# Fitting an antibody to a bacterial MpsC domain

A lysine on one of the target's helices meets the starting antibody between aspartates and a phenylalanine. The target is a bacterial Na+-translocating membrane potential-generating system MpsC domain-containing protein, and the binder is an Fv. All structures and outcomes here are computed rather than measured, so real binding may differ.

Target: MTKGQIEAKISEAVSKFEIEYMGRGPKQIKTIITEDIIVVRLIGFLSPTEKKLAQTKEGIELIKKVRATLFENAKDDLANLIKQVIDVDIAGIYSDVNTVNGEKVIVITLNENLEKKLSQ

Starting antibody: VH: QVQLVQSGAEVKKPGASVKVSCKASGYIGIRAFIHWVRQAPGQGLEWMGYILLRTSITKYNEKFKGKATMTSDTSASTAYMELSSLRSDDTAVYYCARTDSEESLGMAYWGQGTTVTVSS VL: DIVMTQSPSTLSASVGDRVTITCKASQSIRDFLAWYQQKPGKAPKLLISDATTLQSGVPSRFSGSGSGTEFTLTISSLQPDDFATYFCQQYYSLPYTFGQGTKLEIK

Here is the predicted structure of the unmutated complex.
Amino acid sequence: MTKGQIEAKISEAVSKFEIEYMGRGPKQIKTIITEDIIVVRLIGFLSPTEKKLAQTKEGIELIKKVRATLFENAKDDLANLIKQVIDVDIAGIYSDVNTVNGEKVIVITLNENLEKKLSQ
Amino acid sequence: QVQLVQSGAEVKKPGASVKVSCKASGYIGIRAFIHWVRQAPGQGLEWMGYILLRTSITKYNEKFKGKATMTSDTSASTAYMELSSLRSDDTAVYYCARTDSEESLGMAYWGQGTTVTVSS
Amino acid sequence: DIVMTQSPSTLSASVGDRVTITCKASQSIRDFLAWYQQKPGKAPKLLISDATTLQSGVPSRFSGSGSGTEFTLTISSLQPDDFATYFCQQYYSLPYTFGQGTKLEIK
């Protein structure tokens, strides 16, 4: 498989994870593999109700806390979905939500240089 | 369709405790909030707090900190509220109600209410 | 805490009347306001959320208006089923608070 094909499969896996475990999938998802890092950008992430909540400081704090807690509870399941697409070990998974623009980023660090492995 | 079914009426003596349950059936959402609202006889509605069913994240109205304890059992789709050190002025109907950050911040689903009577 | 004050406390009206209930917030709550109807011995029923959005299944004779500090619930042609107590509720800031209620009685 090409790098682009692997990136597309990772996007599909993350979208499935977001629907199943987080309750909402993004409107757009973009995945980049660079060196030993996978970066996934989720766009159009917030629901209409969450956009309304994000108009207040308390609502922003609530959105971030709820989503962080749900993510930590399901983090191992996300790792397992990604391992079905790639054959390198995952070193870490990180995420954050930007409540102003409704975007989420997920960063997956790897124990090997996946980009180089795919070019061979 | 979401339904909230609460435990039955309770009669208690001052100083006792009571634990009211609120079982959710139907689709309840990953980000569902269960609110507790009390109504003393002939009085209006008073918000006591909420719990997120899947994460146990809670917020209390400061008036009820130390009086009320909210918990959840995700596997049973049930929220609980325990009232401690009961006094006669704790006599009220206690409602659970649901909101969901995927739908609306208005409380669209209510339990039938649980009457707690505290008398000597 | 944000105090929600309803007026009037009691309202007498006849079937077919146009009825208006007012809710004032002690500070701006933007449009973070809901209206509920409650009949004796029953749980409250959501009528309107976000100041103006009619809940699915609620008759179109109910409408909400306002923003900031002043809000209005209107029933354009009162029906027998509409005699109840009405509450506003803000969800802008914790703790969430309800108005004291407006009892709508048959004249």
């Amino acid at each position: 498989m090409t790098k682009g094909q692997i990136e597309a499969k990772i996007s599909e896996a993350v979208s499935k994870f977001e629907i199943e475990y987080m309750g909402r999938g993004p409107k757009q998802i973009k995945t980049i593999i660079t060196e030993d890092i996978i970066v996934v950008r989720l766009i159009g992430f917030l629901s209409p109700t969450e956009k309304k909540l994000a108009q207040t400081k308390e609502g922003i704090e609530l959105i971030k806390k709820v989503r962080a807690t749900l993510f930590e509870n399901a983090k191992d399941d996300l790792a397992n979905l990604i391992k079905q697409v790639i054959d390198v070990d995952i070193a870490g998974i990180y995420s954050d939500v930007n409540t102003v623009n409704g975007e989420k980023v997920i960063v997956i660090t790897l124990n090997e240089n996946l980009e180089k492995k795919l070019s061979q | 369709q979401v339904q909230l079914v609460q435990s039955g009426a309770e009669v208690k003596k001052p100083g006792a405790s009571v634990k009211v349950s609120c079982k959710a059936s139907g689709y309840i959402g990953i980000r569902a909030f269960i609110h507790w609202v009390r109504q003393a006889p002939g009085q209006g509605l008073e918000w006591m707090g909420y719990i997120l069913l899947r994460t146990s994240i809670t917020k209390y109205n400061e008036k009820f900190k130390g009086k009320a304890t909210m918990t959840s059992d995700t596997s049973a789709s049930t929220a609980y509220m325990e009232l401690s050190s009961l006094r006669s002025d704790d006599t009220a109907v206690y409602y659970c109600a649901r909101t969901d950050s995927e739908e609306s911040l208005g409380m669209a689903y209510w339990g039938q209410g649980t009457t707690v009577t505290v008398s000597s | 805490d944000i105090v929600m004050t309803q007026s009037p406390s009691t309202l007498s009206a006849s079937v077919g009347d146009r009825v208006t209930i007012t809710c004032k917030a002690s500070q701006s709550i933007r449009d973070f306001l809901a209206w509920y109807q409650q009949k004796p011995g029953k749980a409250p029923k959501l009528l309107i959320s976000d100041a103006t959005t009619l809940q699915s299944g609620v008759p179109s004779r109910f409408s909400g208006s306002g923003s900031g500090t002043e809000f209005t619930l209107t029933i354009s042609s009162l029906q027998p089923d509409d005699f109840a107590t009405y509450f506003c509720q803000q969800y802008y800031s914790l703790p969430y608070t309800f108005g004291q209620g407006t009892k709508l009685e048959i004249k």

Numbering runs sequentially along each chain. Antibody residues are marked VH or VL, and unmarked residues are the target's.

## K52 and the VL loops

Does F to M at VL position 32 make a stronger binder? No, the prediction is far weaker. The ring rests against K52 and T56, whereas the mutant cannot be reliably placed. A flexible methionine probably replaces that flat surface poorly.

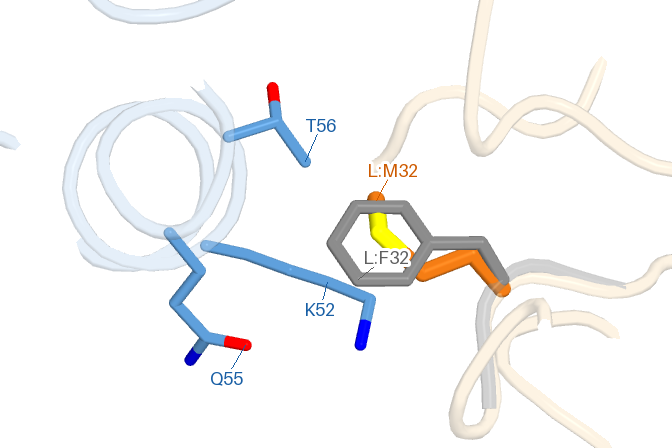
F to M at VL 32, overlaid on the earlier pose near K52 and T56, with the old side chain gray, the new orange and the target blue. These views use one predicted model apiece and draw its polar contacts as dashes; some don't hold up in repeat predictions, and the text doesn't count them.

Is binding up, down or flat after L to R at VH position 52, E to Y at VH 103 and R to Y at VL 30? Far down, as modelled. The original residues touch V66, T49 and the Q55 backbone, respectively. With no dependable mutant structure, we cannot say which change matters.

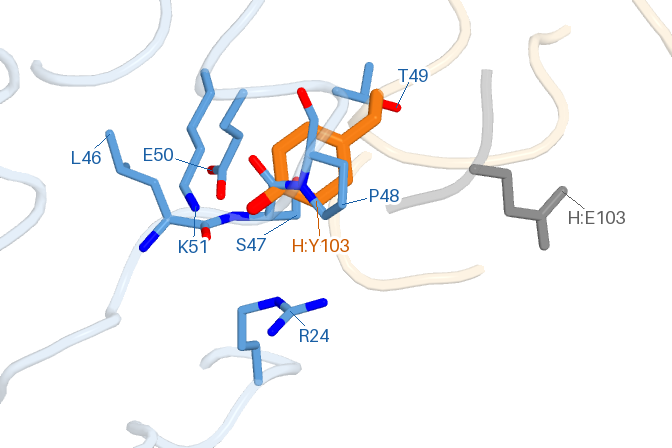
E to Y at VH 103, overlaid near S47, P48 and T49.

Tighter or looser after L to V at VL position 94? Tighter, by prediction, and this becomes the current lead. Valine keeps the backbone hydrogen bond to E58 but gives up leucine's packing there. Elsewhere, VH S101 shifts its hydrogen bond from S47 to T49 and VH R31 settles against E50, while some packing on L62 and V66 disappears. These exchanges do not clearly explain the gain.

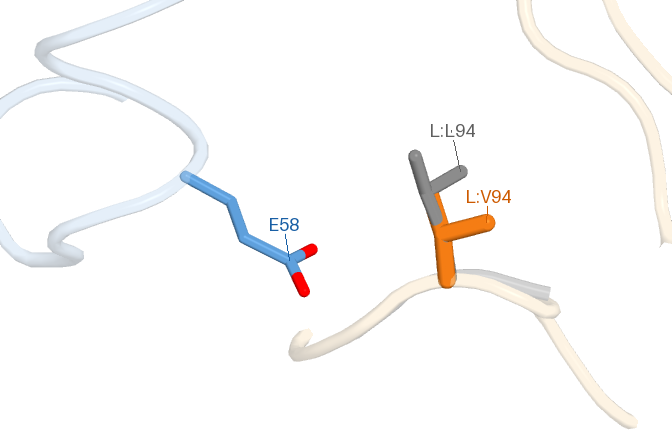
L to V at VL 94, beside E58.

## Around the rim of the site

What would you predict for I to V at VH position 30, D to I at VL 50 and V to L at VL 94? Probably much weaker engagement. In the current lead, VH I30 lies against M22 and L70, VL D50 pairs with K52, and VL V94 bonds to E58. Removing the acid is a plausible cost, though the mutant's placement is uncertain.

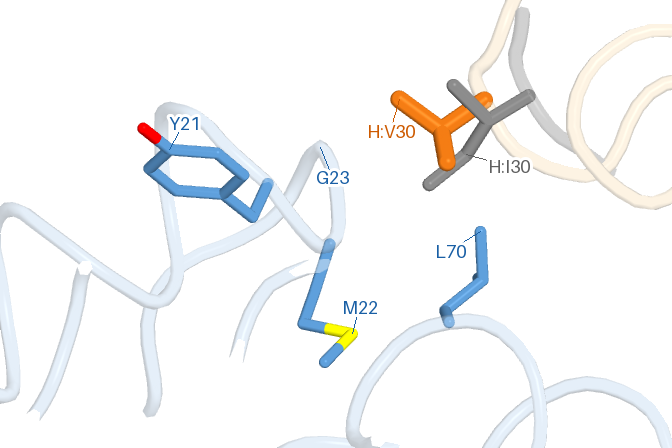
I to V at VH 30, near M22 and L70.

Which binds more tightly, the current lead or a mutant with F to M at VH position 33, L to E at VH 105 and S to K at VL 93? The current lead, by a wide computed margin. VH F33 and VH L105 both cover L53, while VL S93 only grazes E58. No clear arrangement emerges, perhaps because glutamate suits that greasy surface poorly.

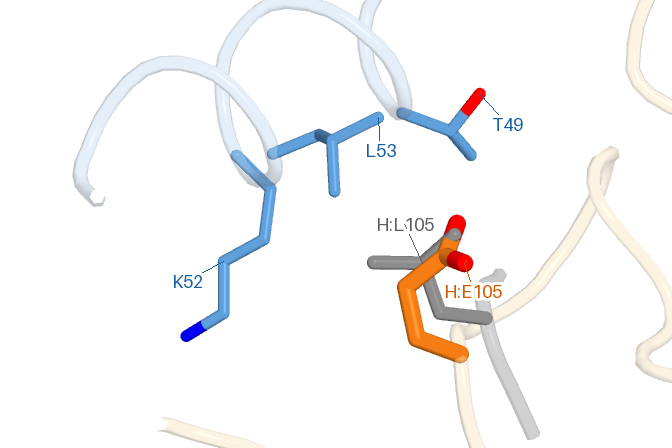
L to E at VH 105, near T49, K52 and L53.

Do E to Q at VH position 102, S to H at VH 104 and V to K at VL 94 compromise recognition? Yes, severely, in the prediction. Glutamine cannot preserve the salt bridge to R24, but the residues facing T49 and E58 change too, and the new contacts are uncertain.

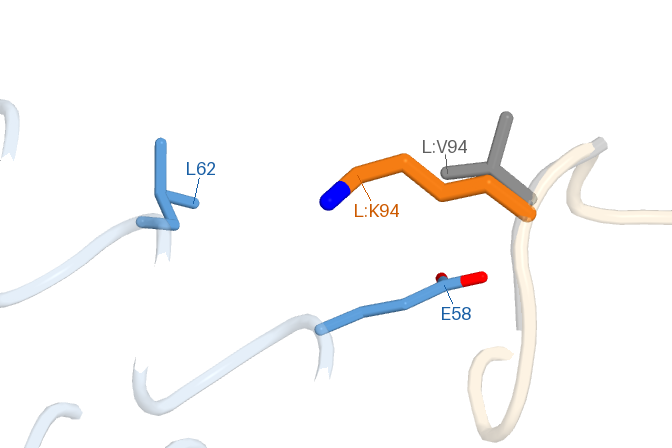
V to K at VL 94, overlaid near E58 and L62.

## The helical face around L62 and V66

Does L to I at VH position 52 give a stronger binder? No, they are predicted to be about equivalent, so leucine stays. Leucine brushes V66, and isoleucine brushes L62 and V66, while VL V94 loses its bond to E58. Such light contact apparently tolerates either shape.

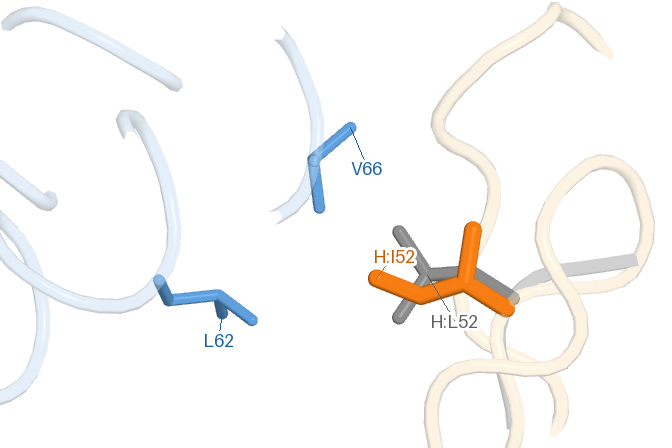
L to I at VH 52, near L62 and V66.

Up, down or flat after I to L at VH position 57, S to I at VH 104 and V to I at VL 94? Predicted binding is sharply down. VH I57 leans on K65 and V66, and the others sit by T49 and E58. Altered branching or added bulk may interfere, but no trustworthy structure shows how.

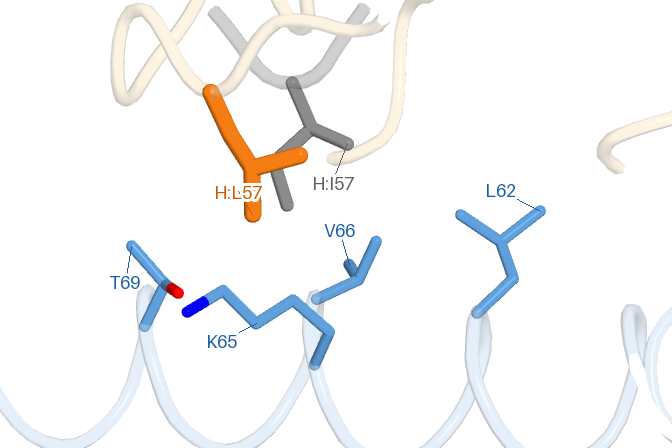
I to L at VH 57, near K65 and V66.

Tighter or looser after R to F at VH position 31, F to R at VH 33 and F to Y at VL 32? Much looser, as computed. The mutant, which finds no settled position, removes a salt bridge to E50 and alters the ring beside K52. It also puts a charge where phenylalanine covers L53 and L62, a likely mismatch.

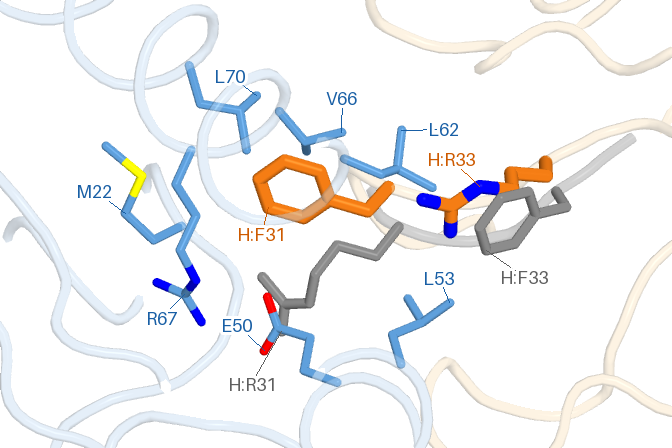
R to F at VH 31 and F to R at VH 33, overlaid near E50, L53 and L62.

What follows from I to V at VH position 57, D to L at VL 31 and F to L at VL 32? Expect far weaker engagement. The side chain against K65 and V66 shrinks, and K52 loses both an acidic and an aromatic partner. Either could matter, and the new contacts are unresolved.

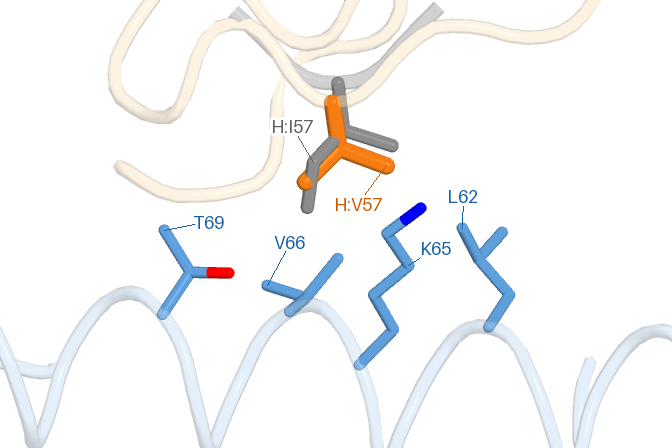
I to V at VH 57, near K65 and V66.

## From M22 across to K52 and L53

Which holds more tightly, the current lead or a mutant with I to L at VH position 30, L to F at VH 105 and V to A at VL 94? The prediction strongly favors the current lead. VH L30 leaves L70 for Y21 and G23 while retaining M22. VH F105 keeps L53 but loses T49 and K52, and VL A94 still bonds to E58. Shape seems to matter even among hydrophobic residues.

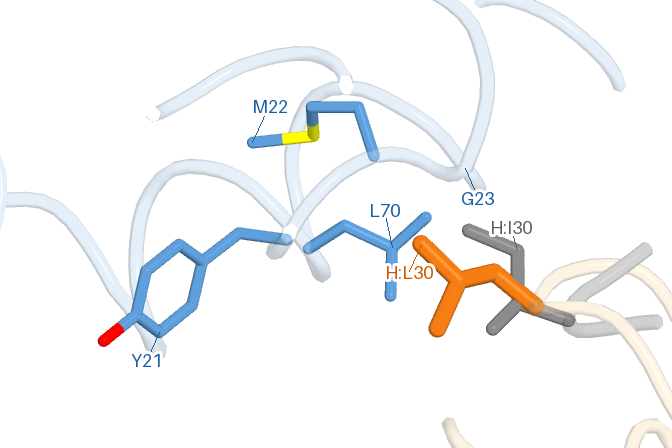
I to L at VH 30, near Y21, M22, G23 and L70.

Is recognition compromised by F to Y at VH position 33, D to E at VL 31 and F to D at VL 32? Yes, heavily, as modelled. A hydroxyl joins the ring facing L53 and L62, the acid paired with K52 lengthens, and the ring against K52, Q55 and T56 disappears. No convincing complex forms, suggesting that extra negative charge cannot offset these changes.

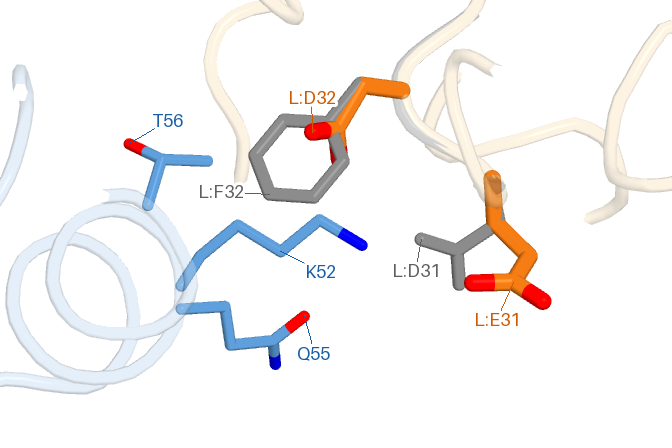
D to E at VL 31 and F to D at VL 32, overlaid near K52, Q55 and T56.

Do R to I at VH position 31, L to K at VH 52 and I to V at VH 57 make a stronger binder? No, a far weaker one is predicted. The E50 salt bridge goes, and the neighbors of V66 become charged or smaller. Lysine may be unwelcome there, although the mutant's geometry is too uncertain to tell.

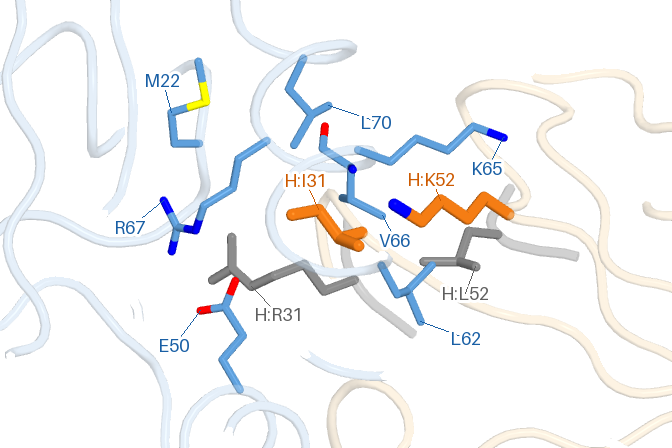
R to I at VH 31 and L to K at VH 52, overlaid near E50 and V66.

## T49, E50 and their surroundings

Up, down or flat after R to W at VH position 31, R to G at VL 30 and V to L at VL 94? Up, by prediction, and all three mutations carry forward. VH R31 pairs with E50 and bonds to the M22 backbone, but sits near the positive R67. Tryptophan hydrogen-bonds to E50 and spreads across T49, L53, L62, I63 and V66, while VH R54 gains a bond to the Y21 backbone. This may outweigh VL G30 releasing Q55 and VL L94 only skimming E58. The earlier hydrophobic replacements at VH 31 come with a new positive charge nearby, which could explain their different fate.

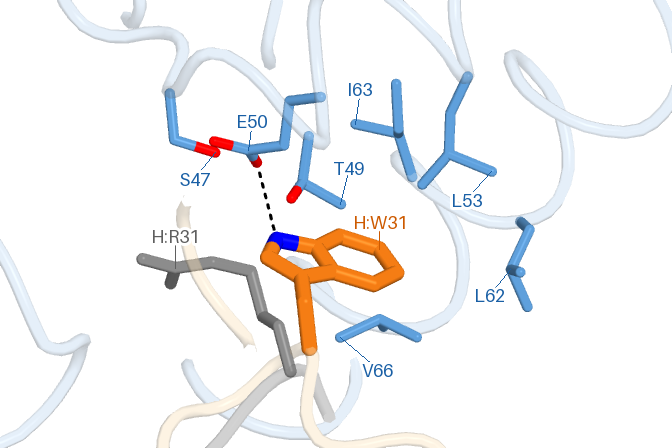
R to W at VH 31, among T49, E50, L53, L62 and V66.

Tighter or looser after W to L at VH position 31, S to D at VH 101 and S to G at VH 104? Tighter, as computed, making this the current lead. Leucine retains T49, E50, L53 and V66, without tryptophan's hydrogen bond or its reach to L62 and I63. VH D101 adds backbone hydrogen bonding with S47 and T49, and VH G104 keeps serine's bond to T49. VH D100 also engages T49 as VH E102 and VH E103 release it. The loop may fit better, but no mutation can take sole credit.

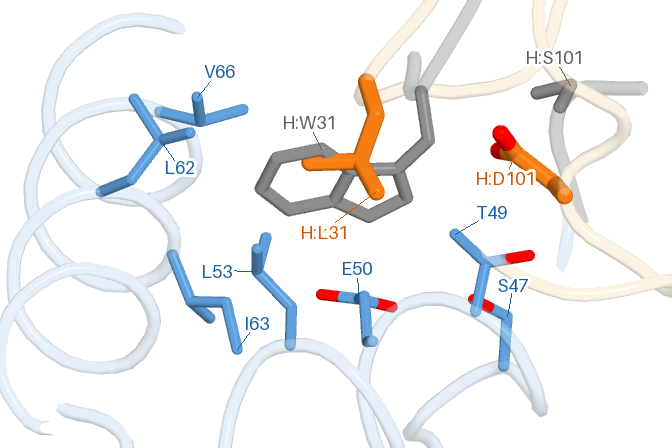
W to L at VH 31 and S to D at VH 101, near S47, T49, E50 and L53.

What do you predict for D to Y at VH position 101, D to W at VL 50 and Y to E at VL 91? Probably much weaker engagement. VH Y101 keeps a bond to T49 but loses S47. VL W50 touches K52 without a salt bridge, and VL E91 loses tyrosine's faint contact with it. Aromatic bulk seems a poor exchange for these polar links.

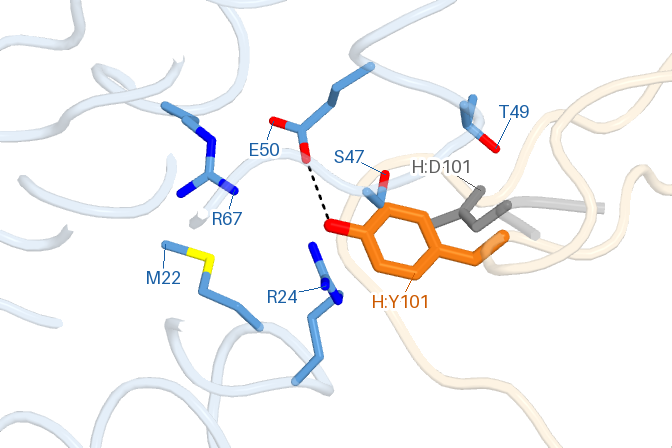
D to Y at VH 101, near S47 and T49.

Which binds more tightly, the current lead or a mutant with I to Y at VH position 57, G to T at VH 104 and D to K at VL 31? The current lead, by far, in the prediction. Tyrosine keeps K65 and V66 and adds a hydrogen bond to T69. However, threonine hardly reaches T49, the charge reversal removes a salt bridge to K52, and VH L31 slips off T49 and L53. Those losses probably dominate.

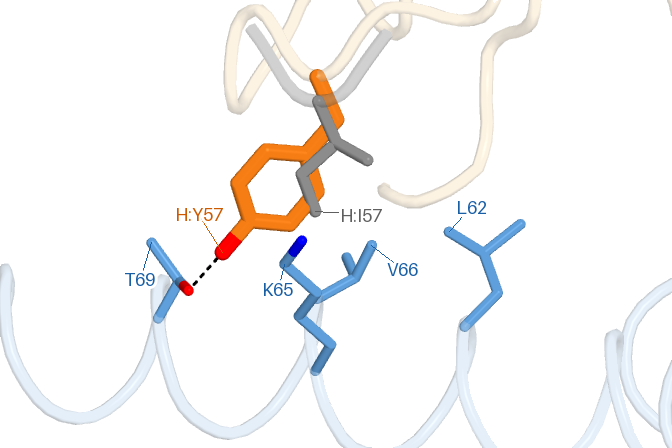
I to Y at VH 57, near K65, V66 and T69.

## The whole interface

The best design carries VH L31, VH D101, VH G104 and VL G30, with VL 94 back at leucine. Its predicted binding is far better than the starting antibody's, and its interface is confidently modelled.

Final antibody: VH: QVQLVQSGAEVKKPGASVKVSCKASGYIGILAFIHWVRQAPGQGLEWMGYILLRTSITKYNEKFKGKATMTSDTSASTAYMELSSLRSDDTAVYYCARTDDEEGLGMAYWGQGTTVTVSS VL: DIVMTQSPSTLSASVGDRVTITCKASQSIGDFLAWYQQKPGKAPKLLISDATTLQSGVPSRFSGSGSGTEFTLTISSLQPDDFATYFCQQYYSLPYTFGQGTKLEIK

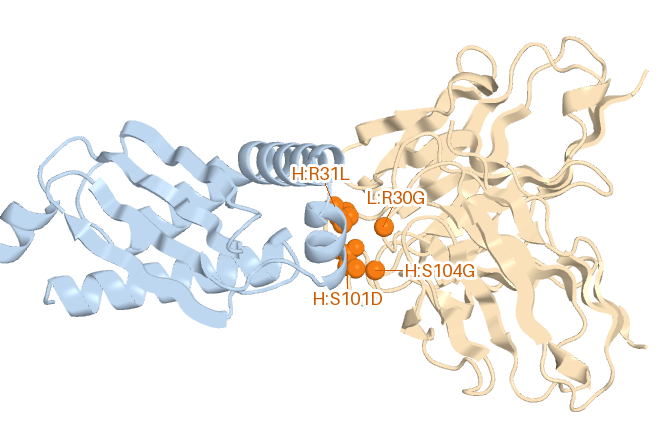
The final complex, with the target pale blue, the antibody pale orange and side chains that differ from the start as orange spheres.

So what does this target want? The predictions favor hydrophobic side chains at VH 30, 31, 33, 52, 57 and 105, covering M22, L53, L62, V66 and L70. Around S47 and T49, they favor a loop rich in backbone hydrogen bonds, with aspartate at VH 101, glycine at VH 104 and VH E102 reaching R24. For K52, they favor aspartates at VL 31 and 50 beside phenylalanine at VL 32.

They disfavor losing that ring, removing K52's acidic partners, placing charges against the hydrophobic face and enlarging VH 104. Of these warnings, only the first rests on a single mutation, and the others are inferred from mutations made together.